Q: The target is a 4-oxalocrotonate tautomerase domain-containing protein from a Candidatus Moranbacteria bacterium, and a 74-residue minibinder is the first baseline.

Target sequence: MLTIKTWCLPAGLSEEDLNNLHNAIVAAVISVPETGVKDESMMLNLFPTDMMSYGLGNEISIEITQVPSSCTPLKRAELAAAVGLAVRRLFPKANIGCEALPVNNTATYWSAISKEKQFTEECKEEFHK

Starting binder sequence: NDFSDLGDEVEANWKDGDESGHVVILEKKGLRAIIERKSENEFKIHIIPFEKVSKEEIKEFAEAVREFVKENLQ

Modelled complex:
């Protein structure tokens, strides 16, 4: 799943600021149809809250991973530019970097909450009725 | 030379194994240009409408992009 992490965001962003940023990033990804992303449910957008850059203090670093192979290198560059520009419009004084990495040899694991666990909790409730 | 009609400018680099390239990307509302340098004096220009825009808007943008390349990248 295409994943975006935006590192080193300024402290104190409001929920509205984060929502505007999220919508801008999602719109930028959708604007590159070769990603196959049609809406936000087809991507993961993360704002790491505990990371800071100590360089110039004004850097925002964007990492786009698992870009599908339907994106050529040119389309990965377009994607990085579209997302980077969407962030730059909201943070015009920041030094923005954006990197788009193709999906590569991976193994994945899903930690799922089983229905059996939920059923056990529901059964406990029923027994106490 | 008024390039305000071109929107925002971004540069990007790509790498794929032994191949690499550099692009200049211009973006205004609903319109994007990808300017790919093929050699020192040769560019390929891609005009990409990514929202609904009129044919006249596309034509105006494409012409402005061509002029930008001529004056700033050659």
């Amino acid at each position: 799943m295409l994943t975006i992490k935006t590192w080193c965001l300024p402290a104190g962003l409001s929920e509205e600021d984060l929502n505007n940023l999220h919508n801008a990033i999602v719109a930028a990804v959708i604007s590159v149809p070769e990603t196959g992303v049609k809406d936000e449910s087809m991507m993961l957008n993360l704002f790491p809250t505990d990371m800071m850059s100590y360089g110039l203090g004004n850097e925002i670093s964007i990492e786009i991973t698992q870009v599908p192979s339907s994106c050529t290198p040119l389309k990965r560059a377009e994607l990085a530019a579209a997302v980077g520009l969407a962030v730059r419009r909201l943070f015009p004084k920041a030094n923005i970097g954006c990197e788009a990495l193709p999906v590569n040899n991976t193994a994945t694991y899903w930690s799922a909450i089983s229905k059996e666990k939920q059923f056990t909790e529901e059964c406990k409730e029923e027994f106490h009725k | 030379n008024d390039f305000s009609d071109l929107g925002d400018e971004v540069e990007a680099n790509w790498k794929d194994g032994d191949e690499s390239g550099h692009v200049v990307i211009l973006e205004k509302k609903g319109l994007r240009a990808i300017i790919e340098r093929k050699s020192e004096n040769e560019f390929k220009i891609h005009i990409i409408p990514f929202e609904k825009v009129s044919k006249e808007e596309i034509k105006e943008f494409a012409e402005a992009v061509r002029e930008f390349v001529k004056e700033n990248l050659q």

Structures and outcomes here are all computed, not measured: each change in binding is inferred from how a structure prediction model rates that variant's interface.

Take Trp14Val first, on the binder's first strand. Does this edit gain or lose affinity for the target compared with the baseline?

A: It is predicted to lose affinity, so the baseline stays. Trp14 lies against the target's Pro73 and Ala77, and Val14 reaches only Pro73. Two neighbors also lose contacts: Ala12 no longer touches Ala77, and Asp16 gives up its salt bridge with the target's Arg76. A likely reason is size, since valine offers much less surface than tryptophan.

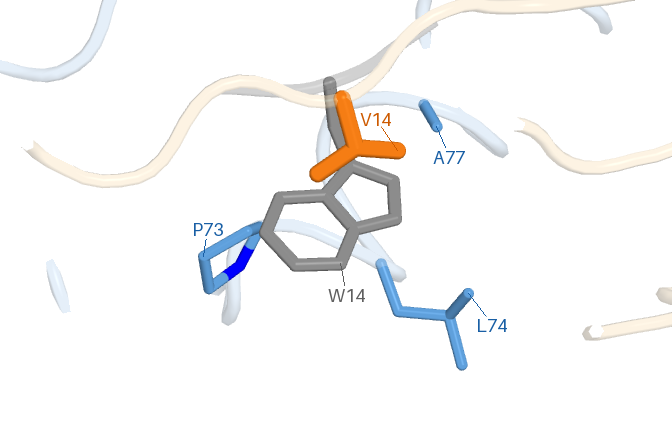
Close-up of Trp14Val, with the old side chain in gray, the new one in orange and the target's Pro73, Leu74 and Ala77 in blue. Only one of the repeated predictions is pictured each time, with dashes for its possible hydrogen bonds; the description keeps to bonds found in a majority of the models.

Q: Next is Glu9Met, also on the first strand. Is this design a weaker or stronger partner for the target?

A: Apparently neither; predicted binding is about the same, and the baseline keeps Glu9. The residue's one listed contact is a hydrogen bond from its backbone to the target's Arg88, and Met9 still makes it. That probably explains the tie: the edit swaps a charged side chain for an oily one, but the contact doesn't depend on the side chain.

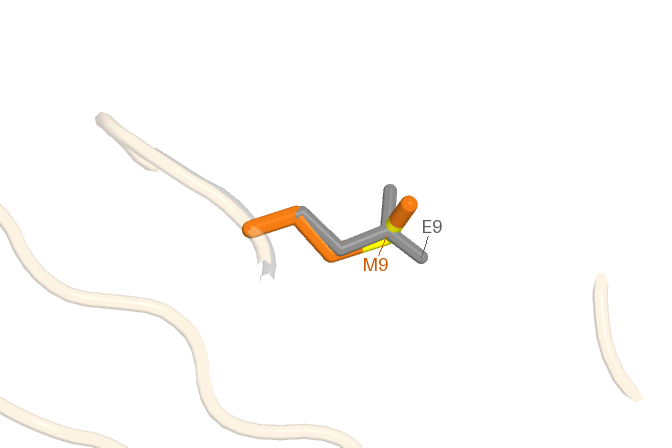
Close-up of Glu9Met, with the old binder laid onto the new pose and no target residue close enough to be drawn.

Q: Now four edits together: Val23Ala and Glu27Asp on strand 2, with Ile34Tyr and Glu36Gly on strand 3. Would this design be an improvement on the baseline?

A: No, the prediction is a large step backward, and none of the four is kept. In the baseline, Glu27 packs on the target's Leu85 and forms a salt bridge with Arg89, Ile34 packs on Leu74 and Glu78, Glu36 rests on Leu74, and Val23 only grazes Leu74 and Ala77. For the variant, the model can't settle on a reliable placement, so there are no new contacts to compare. The edits came together, so the blame can't be assigned to any one of them.

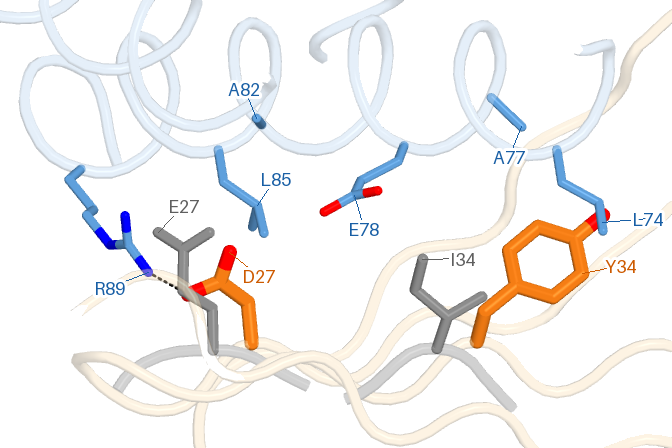
Close-up of Glu27Asp and Ile34Tyr, with the target's Leu74, Ala77, Glu78, Ala82, Leu85 and Arg89.

Q: Take position 34 by itself, with Ile34Leu. Does that weaken or strengthen binding to the target?

A: It strengthens it, by prediction, and Leu34 joins the baseline. Leu34 covers the same target residues as Ile34 did, Leu74 and Glu78, and nearby Val23 now packs on Leu74 as well. Leucine and isoleucine are equally oily and equal in size, differing only in shape, so the gain may come from a slightly better fit around Leu74.

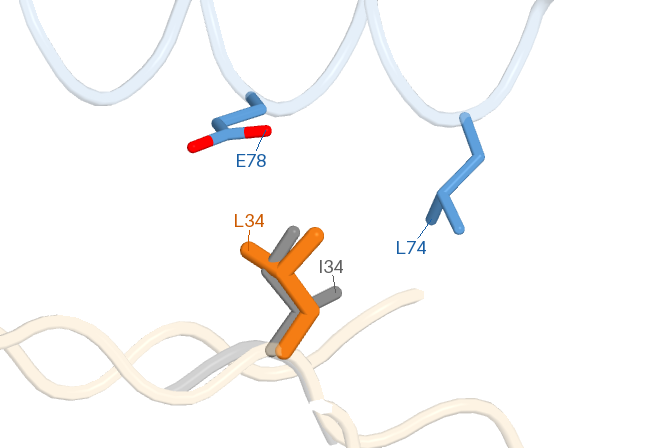
Close-up of Ile34Leu, with the target's Leu74 and Glu78.

Q: With Leu34 in place, consider Asp16Phe, near the end of strand 1. Is it something I'd regret ordering, binding-wise?

A: Probably; predicted binding gets worse, and Asp16 stays. Asp16 touches the target's Pro73 and forms a salt bridge with Arg76. Phe16 still packs on Pro73, but it has no charge to offer Arg76, which is the likely cost. The backbone hydrogen bond from neighboring Lys15 to Arg76 disappears too.

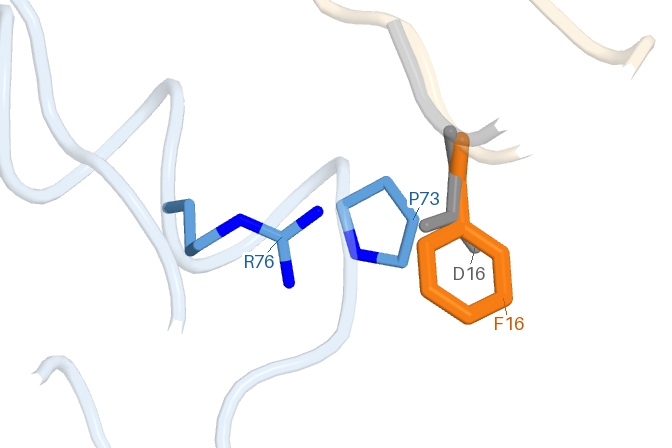
Close-up of Asp16Phe, with the target's Pro73 and Arg76.

Q: Next, three edits at once: Val10Ala on strand 1, Lys44Glu on strand 4 and Asn72Glu on the binder's helix. Does the design gain or lose affinity relative to the baseline?

A: It gains affinity, according to the prediction, and all three edits are carried forward. The contacts don't explain why. Val10 packs on the target's Ala81 and Leu85, while the smaller Ala10 keeps only Leu85. Glu36 also loses its packing on Leu74. Positions 44 and 72 have no steady contact with the target before or after. The gain belongs to the group, and no single edit can claim it.

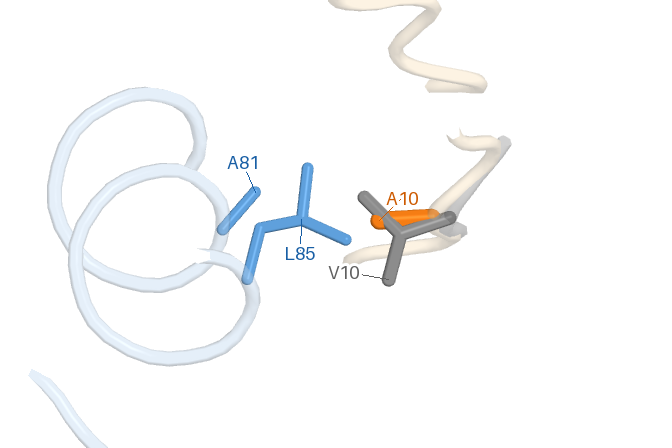
Close-up of Val10Ala, with the target's Ala81 and Leu85.

Q: What about Ser20Glu, on strand 2? Is it a weaker or stronger partner than this new baseline?

A: Neither, it seems: the predicted binding is level, and Ser20 remains. Neither the serine nor the glutamate has a steady contact with the target. A new negative charge there probably matters little because it sits away from the interface.

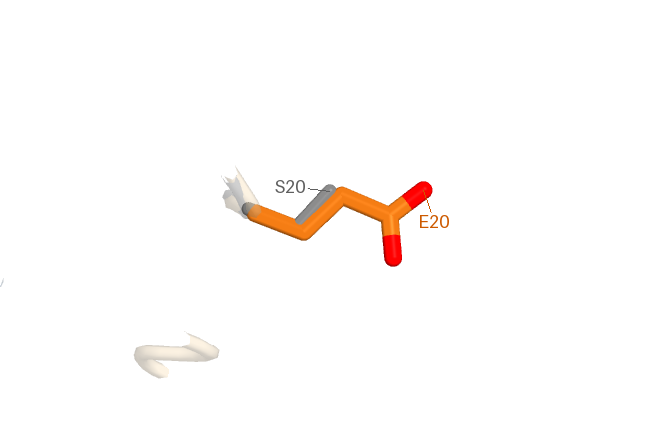
Close-up of Ser20Glu, with no target residue close enough to be drawn.

Q: Another group: Asp8Glu and Lys15Arg on strand 1, Glu27Arg on strand 2 and Glu36Asp on strand 3. Is it predicted to improve on the baseline?

A: No, it is predicted to be far worse, and the baseline is unchanged. Glu8 keeps what Asp8 had, packing on the target's Leu85 and a salt bridge with Arg89. Arg15 gains a backbone hydrogen bond to Arg76, and Asp36 packs on Leu74. The big change is at 27: Glu27 pairs with Arg89, whereas Arg27 turns to Glu78 and Ser31. Arg32, which normally bonds to Ser31, loses those hydrogen bonds, and Ile25 comes off Ala81. Arginine has the wrong charge to pair with Arg89, a plausible part of the loss, though four edits changed together.

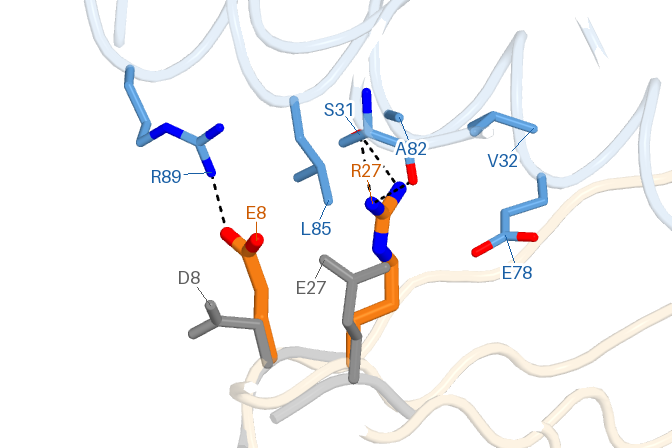
Close-up of Glu27Arg and Asp8Glu, with the old binder laid onto the new pose and the target's Ser31, Val32, Glu78, Ala82, Leu85 and Arg89.

Q: Then Ala12Met, Ile25Arg, Glu27Gly and Leu34Phe, spread over the first three strands. Do they weaken or strengthen binding?

A: They weaken it, and the predicted drop is large; none is kept. The baseline has Ala12 on the target's Ala77, Ile25 on Ala81, Glu27 on Leu85 and paired with Arg89, and Leu34 on Leu74 and Glu78. The variant has no dependable modelled position on the target. Glycine can't supply Glu27's charge, and arginine puts a charge where Ile25 meets an alanine. Either could contribute, but the group doesn't separate them.

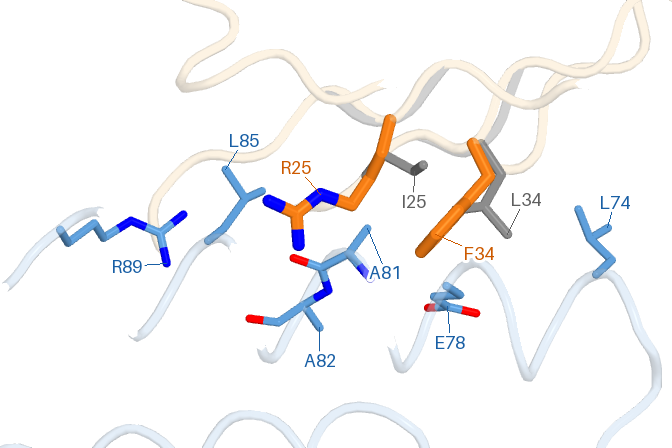
Close-up of Ile25Arg and Leu34Phe, with the variant laid onto the earlier design's pose and the target's Leu74, Glu78, Ala81, Ala82, Leu85 and Arg89.

Q: Would I regret ordering a design with Glu9Ile on strand 1, Ile25Val on strand 2 and Leu31Ile on strand 3?

A: Not really; binding is predicted to be about unchanged, so the baseline stands. Ile9 makes a backbone hydrogen bond to the target's Arg88, where Glu9 had only a marginal contact. Val25 still packs on Ala81, as an oily side chain of similar size might. Position 31 has no steady target contact. Elsewhere, Asp16 loses its salt bridge with Arg76 and Arg32 its hydrogen bond to the backbone of Ser31, so gains and losses may roughly cancel.

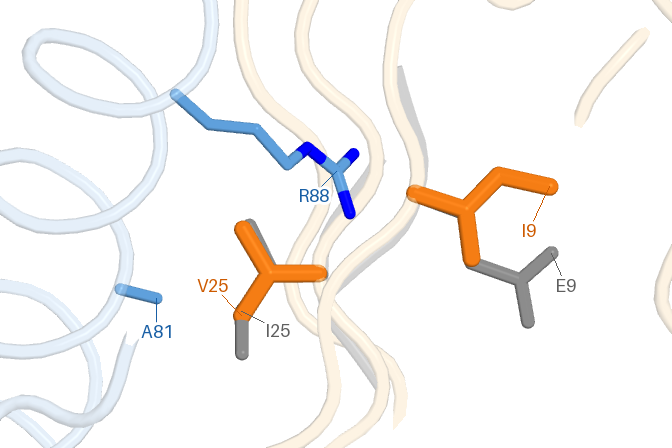
Close-up of Glu9Ile and Ile25Val, with the target's Ala81 and Arg88.

Q: Consider Glu9Asp, Ala12Leu and Asp16Glu on strand 1, plus Glu27Gly on strand 2. Does affinity rise or fall?

A: It falls a long way in the prediction, and the baseline doesn't change. Ala12 sits on the target's Ala77, Asp16 touches Pro73 and pairs with Arg76, and Glu27 pairs with Arg89. With all four edits, the complex is no longer modelled with any certainty. Losing Glu27's charge may matter, as glycine has no side chain to replace it, but the trial can't isolate that.

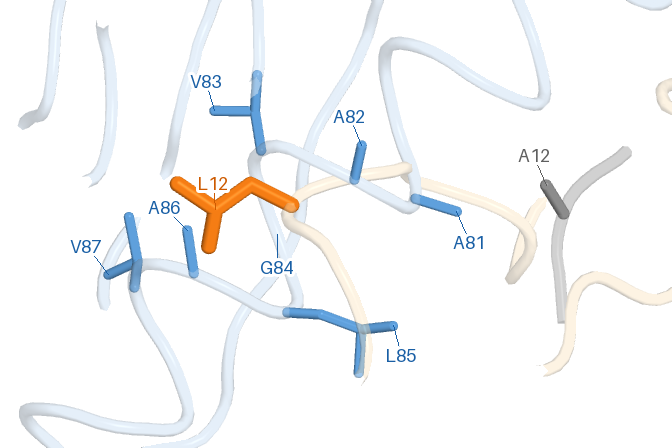
Close-up of Ala12Leu, with the variant laid onto the earlier design's pose and the target's Ala81, Ala82 and Leu85 among the residues drawn.

Q: Now Glu9Met, Ala12Val and Lys15Arg on strand 1, with Ile48Val on strand 4. Weaker or stronger than the baseline?

A: Stronger, it appears from the prediction, and all four edits join the baseline. Met9 makes the backbone hydrogen bond to the target's Arg88, and Val12 stays on Ala77. Arg15 and Val48 touch the target only lightly, as their predecessors did. Ala10 now also packs on Ala81, and Val23 on Ala77. Against that, Trp14 loses Ala77 and Asp16 loses Pro73. Slightly more oily surface around the target's alanines may help, but the credit is shared.

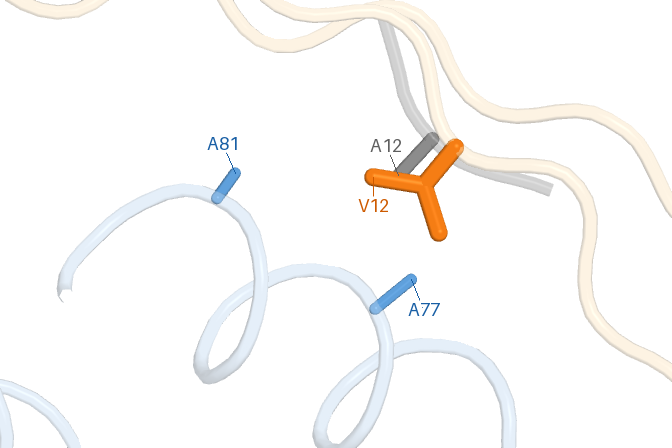
Close-up of Ala12Val, with the target's Ala77 and Ala81.

Q: On this updated baseline, try Arg32Ile alone, on strand 3. Is it predicted to be an improvement?

A: No, a severe step backward is predicted, and Arg32 stays. Arg32 hydrogen-bonds to both the side chain and the backbone of the target's Ser31, and it packs on Glu78 and forms a salt bridge with it. With Ile32, the model no longer places the binder convincingly. Isoleucine is uncharged and can't form a salt bridge with Glu78, a likely reason for so large an effect from one edit.

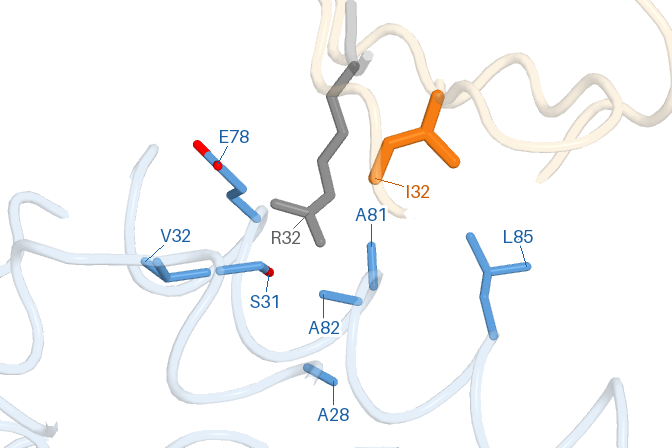
Close-up of Arg32Ile, with the target's Ala28, Ser31, Val32, Glu78, Ala81, Ala82 and Leu85.

Q: Does the combination of Ala10Lys, Ile25His, Leu34Met and Glu36His weaken or strengthen binding?

A: It weakens it, with a large predicted loss, and nothing is carried forward. Ala10 packs on the target's Ala81 and Leu85, Ile25 on Ala81, and Leu34 on Leu74 and Glu78, while Glu36 barely reaches Leu74. The variant's placement is too uncertain to read. Lysine and histidine are more polar than the residues they replace at 10 and 25, which probably suits this oily patch poorly, though the edits can't be judged apart.

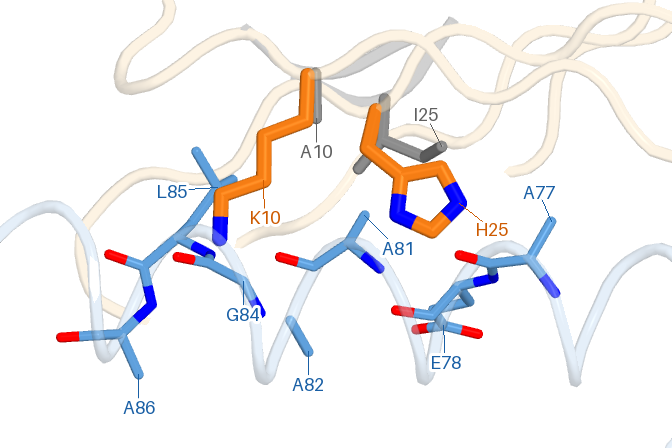
Close-up of Ala10Lys and Ile25His, with the variant laid onto the earlier design's pose and the target's Ala77, Glu78, Ala81, Ala82 and Leu85 among the residues drawn.

Q: Is a design with Val12Ala on strand 1, Arg32Leu on strand 3 and Lys52Asp in a loop one I'd regret ordering?

A: Probably; binding is predicted to get much worse, and the baseline holds. Val12 covers the target's Ala77, Arg32 engages Ser31 and Glu78, and Lys52 has no steady target contact. Again no trustworthy pose emerges. Leucine, like isoleucine, has no charge for Glu78, and Arg32Ile alone brought a similarly large loss, so position 32 is the likeliest cause.

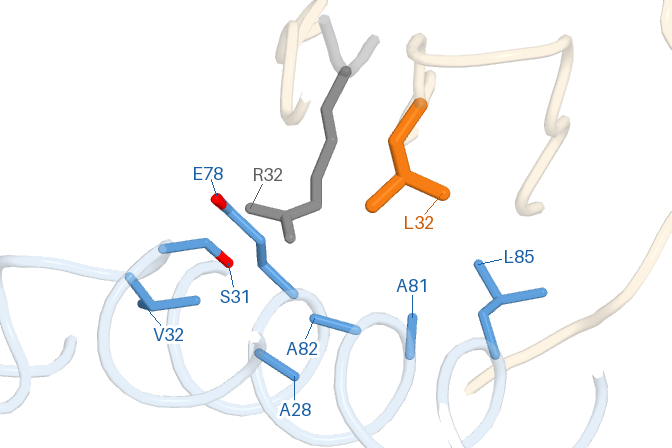
Close-up of Arg32Leu, with the target's Ala28, Ser31, Val32, Glu78, Ala81, Ala82 and Leu85.

Q: How about Ala10Asn, Asp16Gly, Arg32Gln and His46Asn, the last on strand 4? Does this gain or lose affinity?

A: It loses a great deal, by prediction, and none of the edits is kept. Besides Ala10 and Arg32, this group alters Asp16, which pairs with the target's Arg76, and His46, which packs on Leu74. The model finds no clear binding arrangement. Glutamine is polar like arginine but uncharged, so it can't replace the salt bridge with Glu78. Glycine likewise can't replace the one with Arg76.

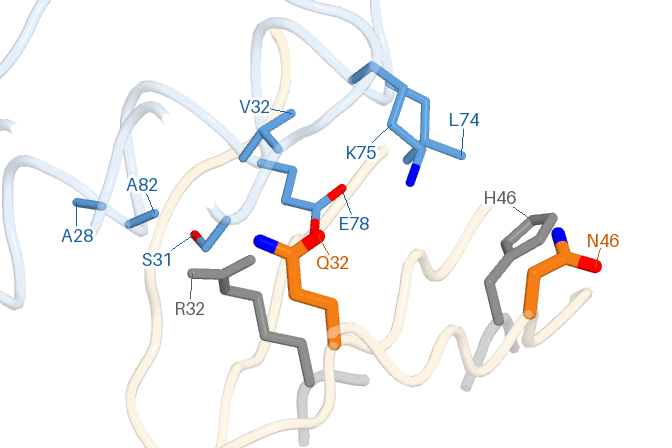
Close-up of Arg32Gln and His46Asn, with the variant laid onto the earlier design's pose and the target's Ala28, Ser31, Val32, Leu74, Lys75, Glu78 and Ala82.

Q: With Arg32 left alone, take Asp16Glu, Ile25Lys, His46Trp and Val48Ala. Is that a weaker or stronger partner?

A: Much weaker, the prediction suggests, so the baseline remains. Asp16 pairs with the target's Arg76, Ile25 packs on Ala81, His46 packs on Leu74, and Val48 only skims Lys75 and Glu78. The variant can't be positioned with confidence. Glu16 keeps the negative charge, so charge alone doesn't explain the loss. Lysine's charge facing Ala81 is one plausible contributor among four edits.

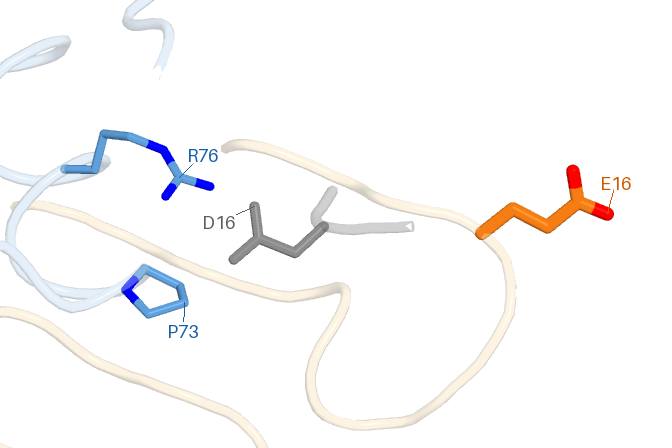
Close-up of Asp16Glu, with the variant laid onto the earlier design's pose and the target's Pro73 and Arg76.

Q: Next come Ala10Ser, Trp14Tyr and Arg15Tyr on strand 1, and Glu36Lys on strand 3. An improvement on the baseline?

A: No, a step backward is predicted, though not a collapse, and the edits are dropped. Ser10 barely meets the target's Ala81, where Ala10 packs on both Ala81 and Leu85. Tyr14 still packs on Pro73, Tyr15 touches Arg76 as lightly as Arg15 did, and Lys36 has no steady contact. Asp16 regains Pro73. Serine's polarity may weaken the packing at 10, but the group hides each edit's share.

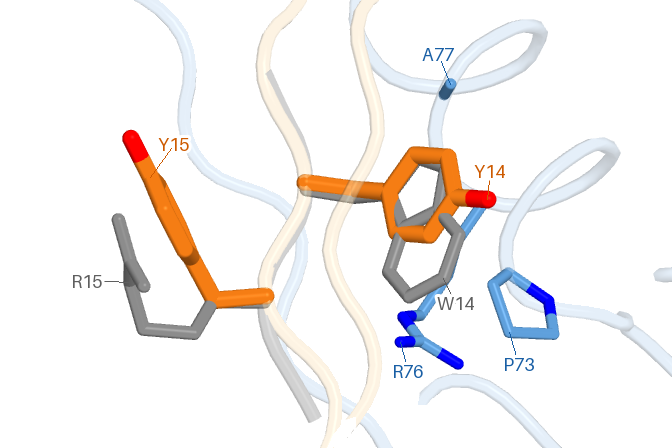
Close-up of Trp14Tyr and Arg15Tyr, with the target's Pro73, Arg76 and Ala77.

Q: Finally, Arg32Trp, a large aromatic on strand 3. Does it weaken or strengthen binding?

A: It weakens it, and the predicted loss is large, so Arg32 stays. Trp32 does find contacts: it hydrogen-bonds to the target's Glu78 and packs on Glu78 and Ala82, and Ile25 gains Ala77. But the salt bridge with Glu78 and both hydrogen bonds to Ser31 are gone, and Glu27 no longer packs on Leu85. Size and aromaticity apparently don't make up for the missing positive charge.

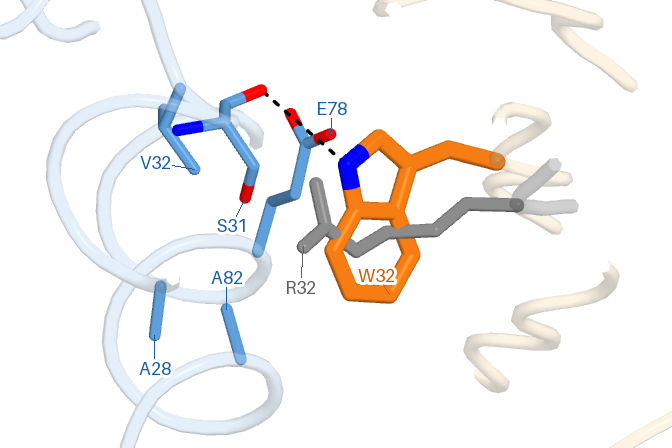
Close-up of Arg32Trp, with the target's Ala28, Ser31, Val32, Glu78 and Ala82.

Q: Which design is the best overall, then?

A: It is the baseline set by the Glu9Met, Ala12Val, Lys15Arg and Ile48Val group, which also carries Ile34Leu, Val10Ala, Lys44Glu and Asn72Glu. It is predicted to bind far better than the starting design.

Best design sequence: NDFSDLGDMAEVNWRDGDESGHVVILEKKGLRALIERKSENEFEIHIVPFEKVSKEEIKEFAEAVREFVKEELQ

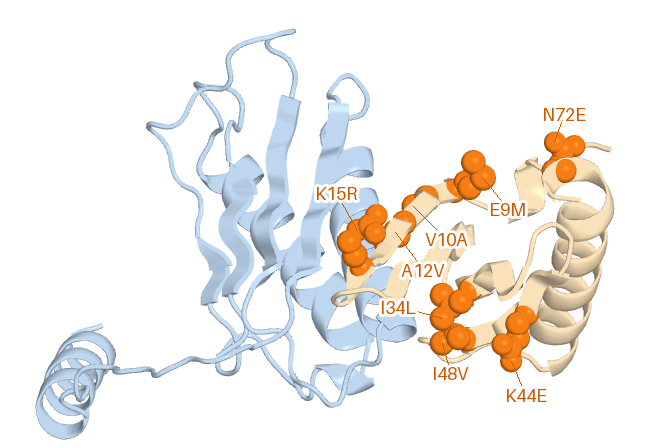
The whole final complex, with the target in pale blue, the binder in pale orange and the side chains that differ from the start as orange spheres.

Q: What does this target want from a binder?

A: The predictions favor matching the charges along the target's helix. The clearest case is position 32, where arginine meets Ser31 and Glu78: isoleucine and tryptophan each bring a large predicted loss alone, and leucine and glutamine appear only in groups that fail. Glutamate at 27, facing Arg89 and Leu85, looks similarly important, but aspartate, arginine and glycine were tried there only in groups. Aspartate at 16 suits Arg76; phenylalanine alone is worse, and glutamate and glycine fail in company.

Between those charges, the predictions favor oily side chains that fit. Leucine at 34 is the clearest gain, over Leu74 and Glu78. Small alanine at 10, valine at 12 and isoleucine or valine at 25 suit the stretch around Ala77, Ala81 and Leu85, while every group placing a charged or polar residue at 10 or 25 does worse. Tryptophan at 14 is favored over valine against Pro73, with tyrosine less certain. Histidine at 46 packs on Leu74, and its replacements were tested only in failing groups.

Position 9 is more forgiving, since its contact with Arg88 comes from the backbone, and position 20 seems free to vary. What to avoid, by these predictions, is removing the charge at 32, risking the one at 27, or putting polar groups against the alanines.